# Side-chain swaps in a minibinder against integration host factor subunit alpha

The target was bacterial integration host factor subunit alpha: MTVLKTLTKADLAERLSEVYGFNKREAKLMVEAFFEEIRATLASGEQVKLSGFGNFELRDKNPRPGRNPRTGEAVPIEARRVVTFKPGQKLRTRVDNHGRDSD

The starting minibinder was: GKEEIKAEFEAVYEKSKKAKTAKERKAVINGFLKLLVQLVKDHIPEFAFSVKKQPMSDINGAEEAEEIVNEVFGLQ

The two are predicted to dock like this:
Amino acid sequence: MTVLKTLTKADLAERLSEVYGFNKREAKLMVEAFFEEIRATLASGEQVKLSGFGNFELRDKNPRPGRNPRTGEAVPIEARRVVTFKPGQKLRTRVDNHGRDSD
Amino acid sequence: GKEEIKAEFEAVYEKSKKAKTAKERKAVINGFLKLLVQLVKDHIPEFAFSVKKQPMSDINGAEEAEEIVNEVFGLQ
């Protein structure tokens, strides 16, 4: 059984350096810039579409009644914004199949 | 070839330093994504394993947005 590795920003940077010839510092900065732009867009309240990969979708959750279980006092649940990542079909298929290849 | 792709990465990176509006940021993201897809296709079967089924997080600020992005891409 092969142990799966977590991909890191450093791994992406190393691959950029190996494949395209960026020095390690340049590659790291570019990888960080990519993820920072995604984070900034989501924080500003905008969706992010990664074509061929998946979408970061935003949904607003309405306030709703809640209750303090200790006192029974009503404690409303605040409105919030939730991000959900929806993998595209191609990515979902790859993830489903690859995780079972040792079976 | 590779020199053209390297130059395009550099150009997108310079644009990222100036991006302020959501439209500008999305254009930068799309530019990076186009270039990284070739790298990802060739080198990231492991990346496909890090994507969890429909992760969710509250995003009321930059730290929460960072958390969901890190979770989706399997970053540490």

Every structure and binding outcome here is a computed prediction, with no affinity measurement behind it.

## Design 1: Phe9Leu

We begin in the binder's first helix, where Phe9 lay against the target's Leu16, Tyr20, Phe22 and Met30. Swapping it for leucine was predicted to be harmless, and the starting design remained the reference. Leucine lost Leu16 but kept the others, so this patch seemed content with a smaller hydrophobic side chain.

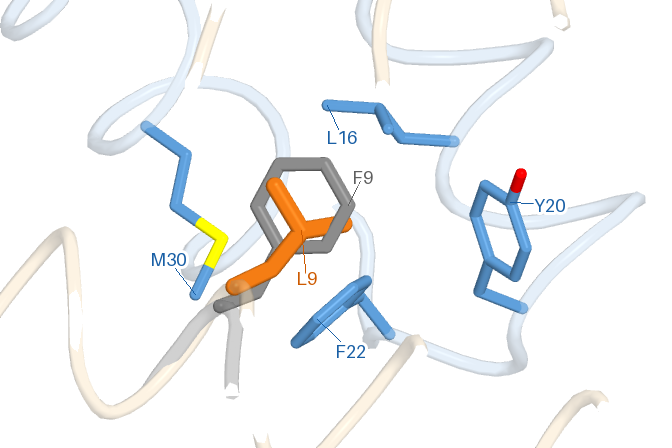
Phe9Leu beside target Leu16, Tyr20, Phe22 and Met30, with the old side chain gray, the new one orange and target residues blue. Here and below, any dashes link polar atoms that lie close in one sampled model; some don't hold up in repeat predictions, and the text doesn't count them.

## Design 2: Lys41Val and Phe73Asn

The binder's Lys41, in a loop, had no lasting contact, while Phe73, in helix 4, nestled among target Phe35, Ile38, Leu50, Phe53 and Phe56. The pair of swaps was computed to be unfavorable and was dropped. No reliable complex emerged. A polar amide in that oily pocket is the natural suspect, although neither swap was tested alone.

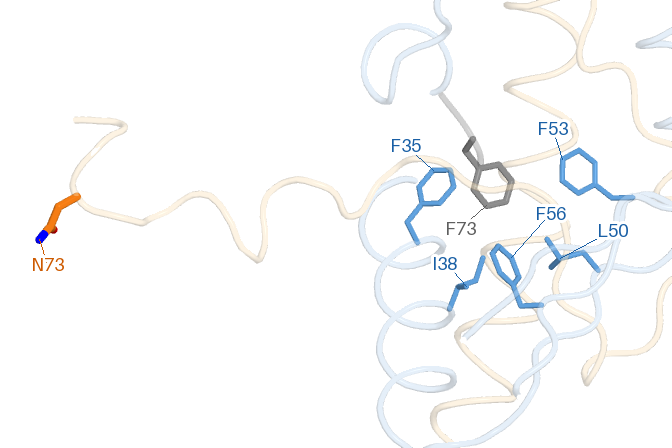
Phe73Asn, overlaid on the earlier pose, near target Phe35, Phe53 and Phe56.

## Design 3: Ala22Pro and Leu33Phe

Both swaps fell in binder helix 2, where Ala22 touched target Glu46 and Leu33 touched target Phe34 and Leu50. This design was predicted to bind better and became the reference. Proline kept alanine's contact, and the new ring extended to target Phe53. It may have filled an aromatic hollow more completely, but proline could also have helped by stiffening the start of the helix.

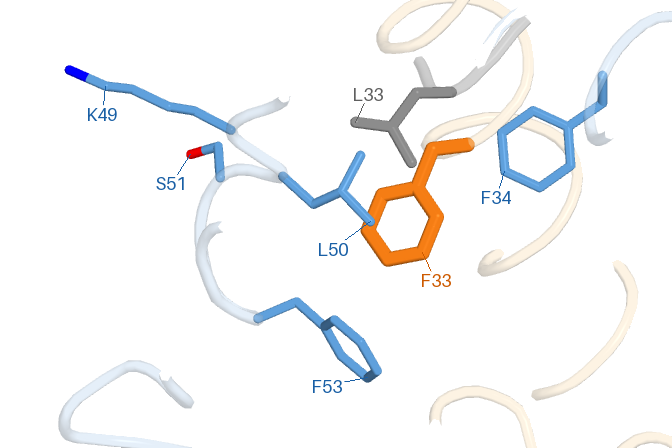
Leu33Phe with target Phe34, Leu50 and Phe53.

## Design 4: Tyr13Phe, Phe33Gly, Phe47Tyr and Ala62Asp

On the binder, Tyr13 covered target Leu29, Met30 and Ala33, and Phe33 held the site we just saw. Phe47 met target Leu7, and Ala62 grazed target Val83. Predicted binding was far worse, so the reference stood. The complex could not be placed with confidence. Glycine would both empty a hydrophobic site and weaken a helix, though the other swaps may share the blame.

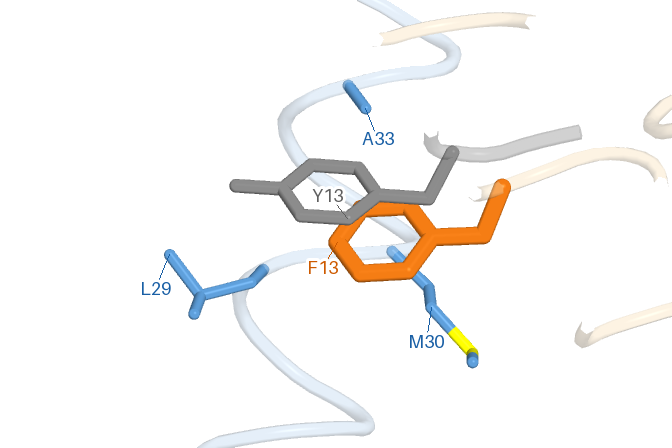
Tyr13Phe beside target Leu29, Met30 and Ala33.

## Design 5: Lys52Ile

Lys52, in binder helix 3, had no consistent partner on the target. Isoleucine there was predicted to be helpful, giving us a new reference. It settled against target Phe56 and Phe85, and the binder repositioned, bringing its Glu46 to target Lys5 and Leu7. Replacing a charge with a hydrophobic group probably let the helix use this aromatic surface. Keep that movement in mind, because several binder residues now had different neighbors.

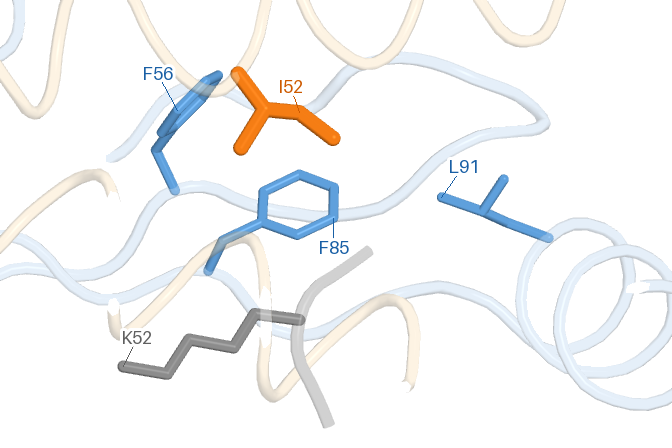
Lys52Ile, with the old binder overlaid on the new pose, near target Phe56, Phe85 and Leu91.

## Design 6: Lys2Met, Ile29Leu, Asn60Asp and Phe73Leu

The binder's Lys2 rested on target Tyr20, and Ile29 on target Glu37, Ile38 and Val48. Asn60 hydrogen-bonded to the backbone of target Val83, while Phe73 now lay by target Leu91 and Val95. Together the swaps were computed to be strongly unfavorable and were discarded. Met2 and Leu29 kept the old contacts, but Asp60 lost the hydrogen bond and Leu73 met target Leu4 instead. Aspartate lacks asparagine's donor group, which offers one possible explanation.

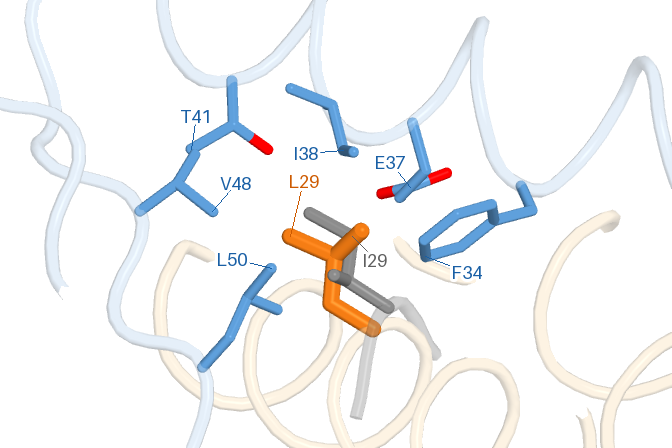
Ile29Leu among target Phe34, Glu37, Ile38 and Val48.

## Design 7: Glu46Gly

Glu46, early in binder helix 3, ran alongside target Lys5, Thr6 and Leu7. With glycine, the design was predicted to bind worse, and we kept the reference. Those contacts vanished and the binder moved. The long side chain likely helped hold the target's N-terminal stretch, and glycine may also have loosened the helix.

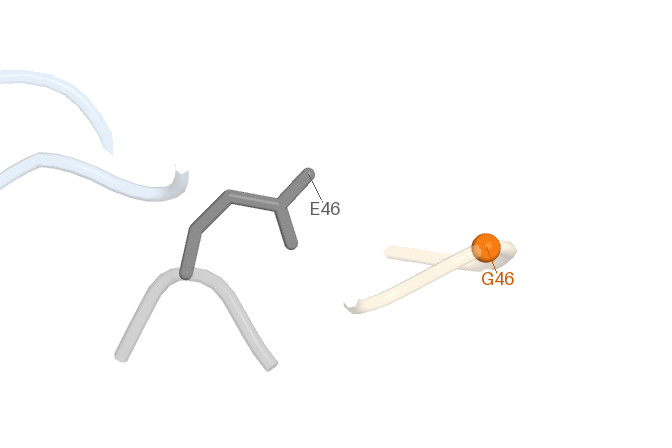
Glu46Gly, with the old binder overlaid on the new pose.

## Design 8: Lys6Met, Val28Lys and Phe47Met

Here the binder's Lys6 leaned on target Tyr20 and Phe22, Val28 on target Glu37, and Phe47 on target Leu12. The combination was predicted to be very harmful and went no further. There was no trustworthy bound structure, so contacts cannot tell us which swap mattered.

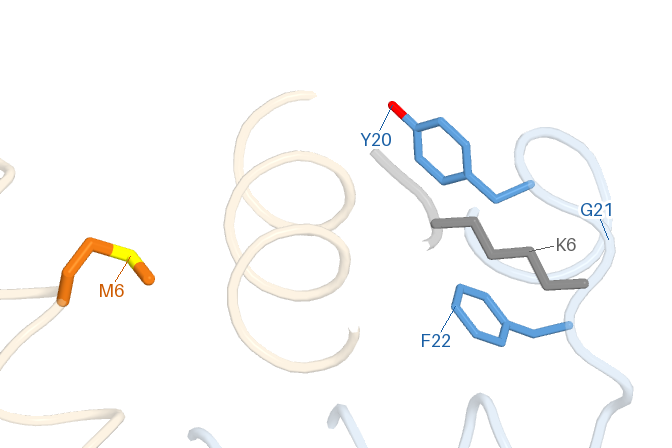
Lys6Met, overlaid on the earlier pose, beside target Tyr20, Gly21 and Phe22.

## Design 9: Phe47Tyr

Now take the binder's Phe47 alone, still against target Leu12, and add a hydroxyl. That was computed to be unfavorable, leaving the reference unchanged. Tyrosine touched target Leu7 instead, the binder slid, and its Glu46 lost target Lys5 and Leu7. Presumably this hydrophobic spot had little room for a polar tip.

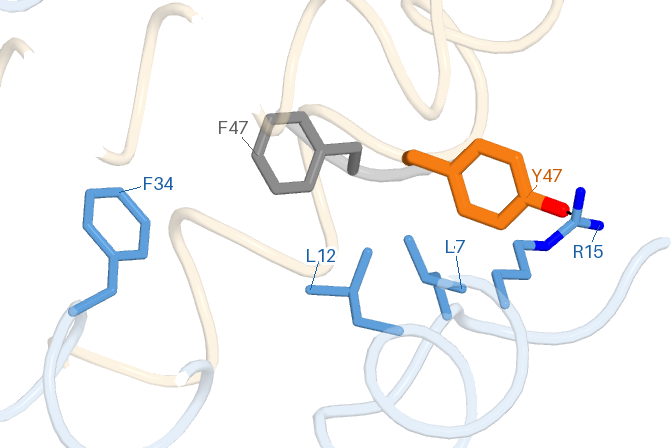
Phe47Tyr with target Leu7, Leu12, Arg15 and Phe34.

## Design 10: Val51Tyr

One turn along, the binder's Val51 sat against target Phe34. The tyrosine version was predicted to bind worse and was set aside. The new ring found no stable partner, and the binder changed position. A site that suited compact valine was probably too tight for it.

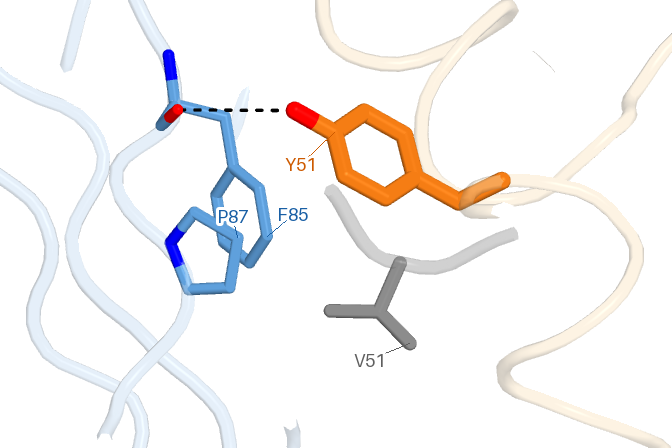
Val51Tyr, with the old binder overlaid on the new pose, near target Phe85 and Pro87.

## Design 11: His43Asp, Phe49Tyr, Val69Leu and Val72Leu

The binder's loop residue His43 hydrogen-bonded to target Arg15, and Phe49 lay over target Leu4 and Thr6. In helix 4, Val69 had no regular contact and Val72 touched target Pro87. This set was computed to be favorable and became the reference.

Asp43 formed a salt bridge with target Arg15 and touched target Leu7, while the longer Leu72 added target Leu91, Arg92 and Val95. Tyr49 kept its neighbors and Leu69 still had none. Charge pairing and fuller hydrophobic coverage are both plausible gains, but we cannot separate them.

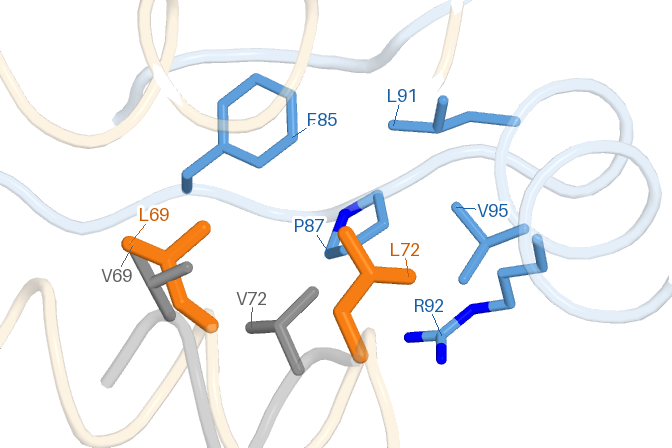
Val72Leu and Val69Leu near target Pro87, Leu91, Arg92 and Val95.

## Design 12: Ile5Leu, Glu64Asn, Phe73Val and Leu75Ile

On the binder, Ile5 met target Tyr20, and Glu64 paired with target Lys61 while touching Val82. Phe73 spanned target Leu4 and Val95, and Leu75 had no fixed partner. The swaps were predicted to be harmful and were not kept. Leu5 and Ile75 changed little, but Asn64 lost its contacts and Val73 fell short of target Val95. Either the missing charge or the shorter reach might account for it.

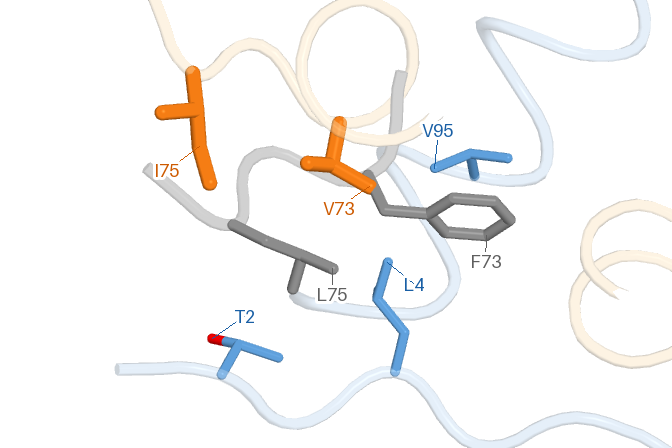
Phe73Val and Leu75Ile near target Thr2, Leu4 and Val95.

## Design 13: Ile29Phe, Val40Tyr, Pro55Trp and Met56Tyr

All these swaps put aromatic rings on the binder. Ile29 had touched target Glu37, Ile38 and Val48; Val40, target Leu7; Pro55, target Phe35 and Ile38; and Met56, target Phe56, Val83 and Thr84. The design was predicted to bind far worse, and the reference held. Yet Tyr40 reached target Leu12 and Arg15, Trp55 reached target Leu42 and Phe56, and Tyr56 hydrogen-bonded to the target's Val83 backbone. So much bulk may have strained the fit, since binder Ile44 lost target Phe53. New contacts alone were a poor guide.

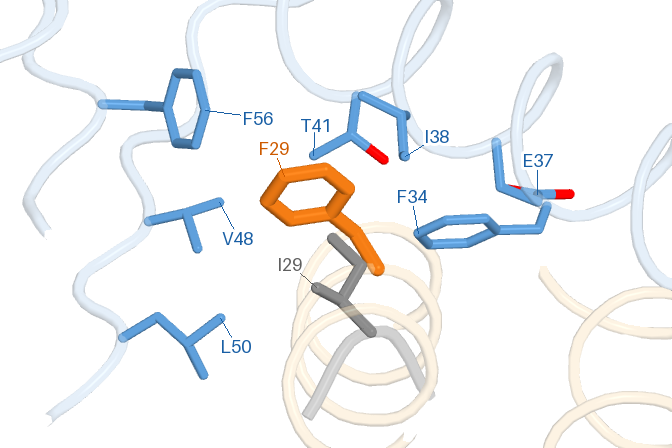
Ile29Phe among target Ile38, Thr41 and Val48.

## Design 14: Ile44Asp and Met56Ile

In binder helix 3, Ile44 touched target Phe53 and Arg94, while Met56 stretched across target Phe56, Val83 and Thr84. This pair was computed to be unfavorable and was dropped. Asp44 traded its neighbors for a salt bridge with target Arg15, and Ile56 retained only target Phe56. With binder Asp43 already beside that arginine, another acid perhaps could not repay the lost hydrophobic contact.

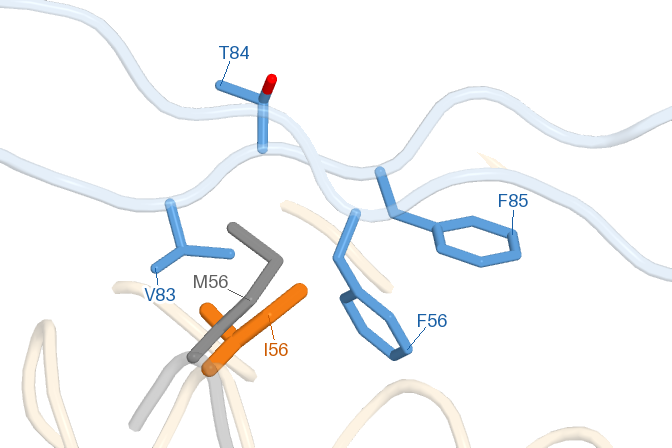
Met56Ile with target Phe56, Val83, Thr84 and Phe85.

## Design 15: Phe32Arg, Asp58Phe and Phe73Leu

The binder's Phe32 covered target Met30, Ala33 and Phe34, Asp58 lay by target Arg39, and Phe73 touched target Leu4 and Val95. The swaps were predicted to be severely harmful, so none went forward. Arg32 kept only target Phe34, Phe58 stayed by the arginine, and Leu73 merely brushed target Val95. A charge on a hydrophobic face and a lost acid beside a base could each have been costly.

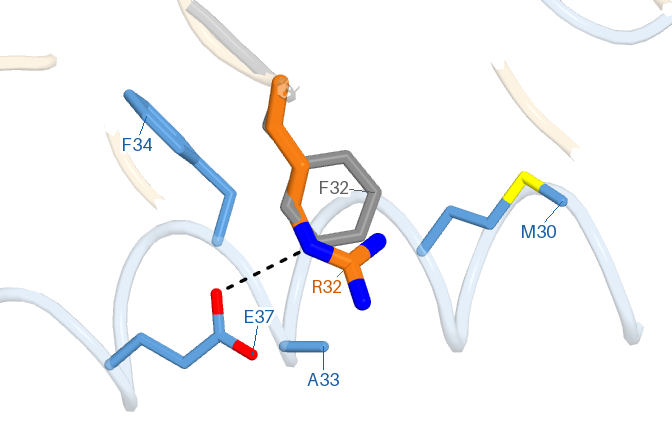
Phe32Arg beside target Met30, Ala33, Phe34 and Glu37.

## Design 16: Gly1Ser, Ile59Val and Ile68Val

The binder's Gly1 had no persistent contact. Ile59 touched target Arg39, Leu42 and Val83, and Ile68 touched target Thr84 and Phe85. This design was predicted to bind better and took over as the reference. Ser1 stayed free, Val59 gave up target Leu42 and Val68 gave up target Thr84, while binder Glu71 gained a salt bridge with target Arg92. Trimming may have let helix 4 settle, but the contacts give no clear explanation.

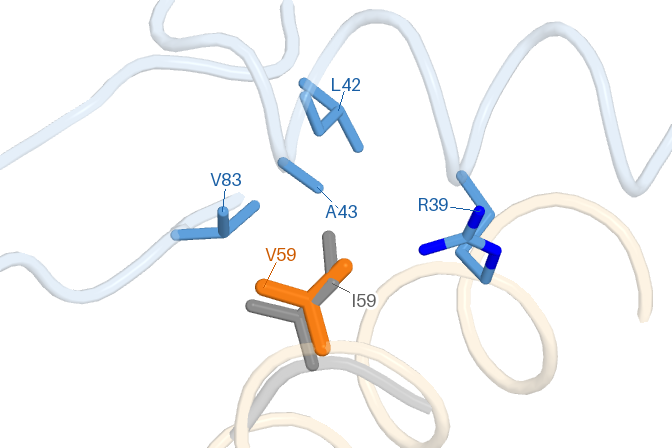
Ile59Val near target Arg39, Leu42, Ala43 and Val83.

## Design 17: Glu46Gly, Ser50Asn and Met56Glu

By now the binder's Glu46 lined target Lys5 through Leu7 and hydrogen-bonded to target His98. Ser50 bonded to the target's Leu7 backbone and touched its Phe35, and Met56 still covered target Phe56, Val83 and Thr84. The trio was computed to be highly unfavorable and was rejected. Gly46 kept only a backbone hydrogen bond to target Leu7, Asn50 kept its bond but lost target Phe35, and Glu56 disengaged. Glycine had already been unfavorable alone, and a charge at 56 likely compounded the loss.

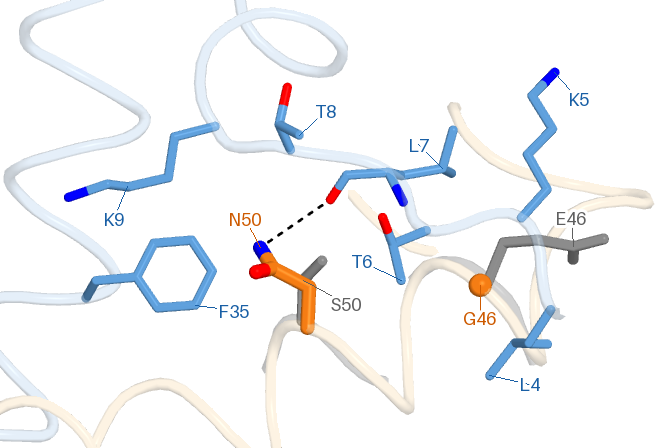
Glu46Gly and Ser50Asn beside target Lys5, Thr6, Leu7 and Phe35.

## Design 18: Lys2Arg and Ile52Leu

These were conservative swaps of binder Lys2, on target Tyr20, and binder Ile52, on target Phe85. Binding was predicted to be much worse, and the reference stayed. Arg2 added a hydrogen bond to the target's Val19 backbone, and Leu52 added target Phe56. The local contacts do not explain the result, although binder Arg25, Lys26 and Pro45 lost contacts elsewhere.

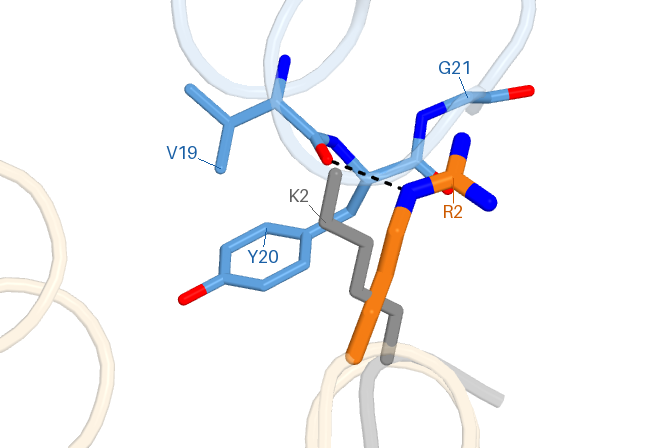
Lys2Arg beside target Val19, Tyr20 and Gly21.

## Design 19: Tyr13Arg, Phe32Ile and Val40Ile

The binder's Tyr13 lay over target Leu29, Met30 and Ala33, Phe32 over target Met30, Ala33 and Phe34, and Val40 against target Leu7. This design was predicted to bind far worse and was not adopted. Arg13 abandoned its patch for a salt bridge with target Glu26, Ile32 kept the same neighbors, and Ile40 only skimmed target Leu12. Binder Phe9 also lost target Leu16 and Tyr20, suggesting that helix 1 had lost some of its hydrophobic seating.

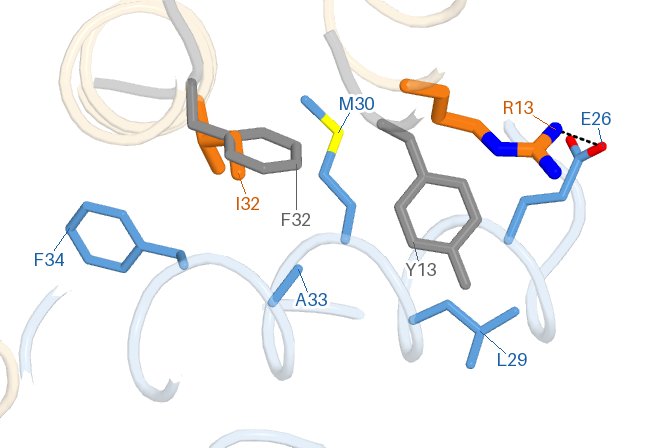
Phe32Ile and Tyr13Arg with target Glu26, Leu29, Met30, Ala33 and Phe34.

## The resulting binder

Design 16 was the best overall, with a confidently modelled interface and far better predicted binding than the start. It carried Gly1Ser, Ala22Pro, Leu33Phe, His43Asp, Phe49Tyr, Lys52Ile, Ile59Val, Ile68Val, Val69Leu and Val72Leu.

Its sequence was: SKEEIKAEFEAVYEKSKKAKTPKERKAVINGFFKLLVQLVKDDIPEFAYSVIKQPMSDVNGAEEAEEVLNELFGLQ

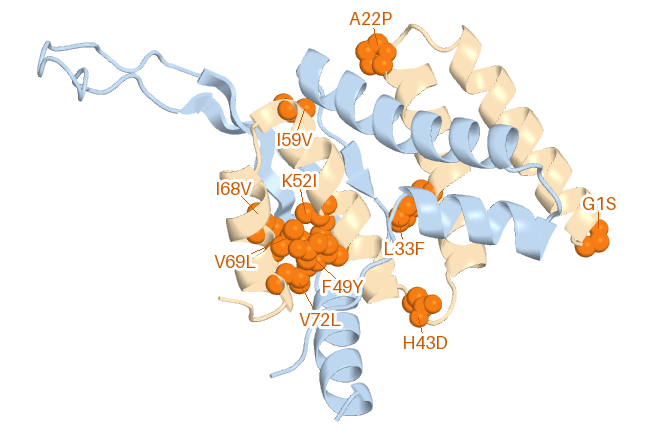
The final complex, with the target pale blue, the binder pale orange and side chains that differ from the start as orange spheres.

## What this target wants

The predictions favored broad, closely fitted hydrophobic coverage. Binder Phe9, Tyr13, Ile29, Phe32 and Phe33 covered the target surface around Tyr20, Met30, Phe34 and Ile38, with leucine tolerated at 9. Single swaps gave the firmest lessons, all in binder helix 3: isoleucine over lysine at 52, by target Phe85; phenylalanine over tyrosine at 47 and valine over tyrosine at 51, by target Phe34; and glutamate over glycine at 46.

Grouped swaps gave softer support for a long hydrophobic side chain at binder 56, and for binder Leu72 and Phe73 against the target's C-terminal helix. Polar groups were favored where they had a matching partner, as with binder Asp43 at target Arg15 and binder Asn60 at the target's Val83 backbone.

The predictions argued against glycine in the contacting helices, piling on large rings, and trading hydrophobic contact for a charge, even when that charge found a salt bridge.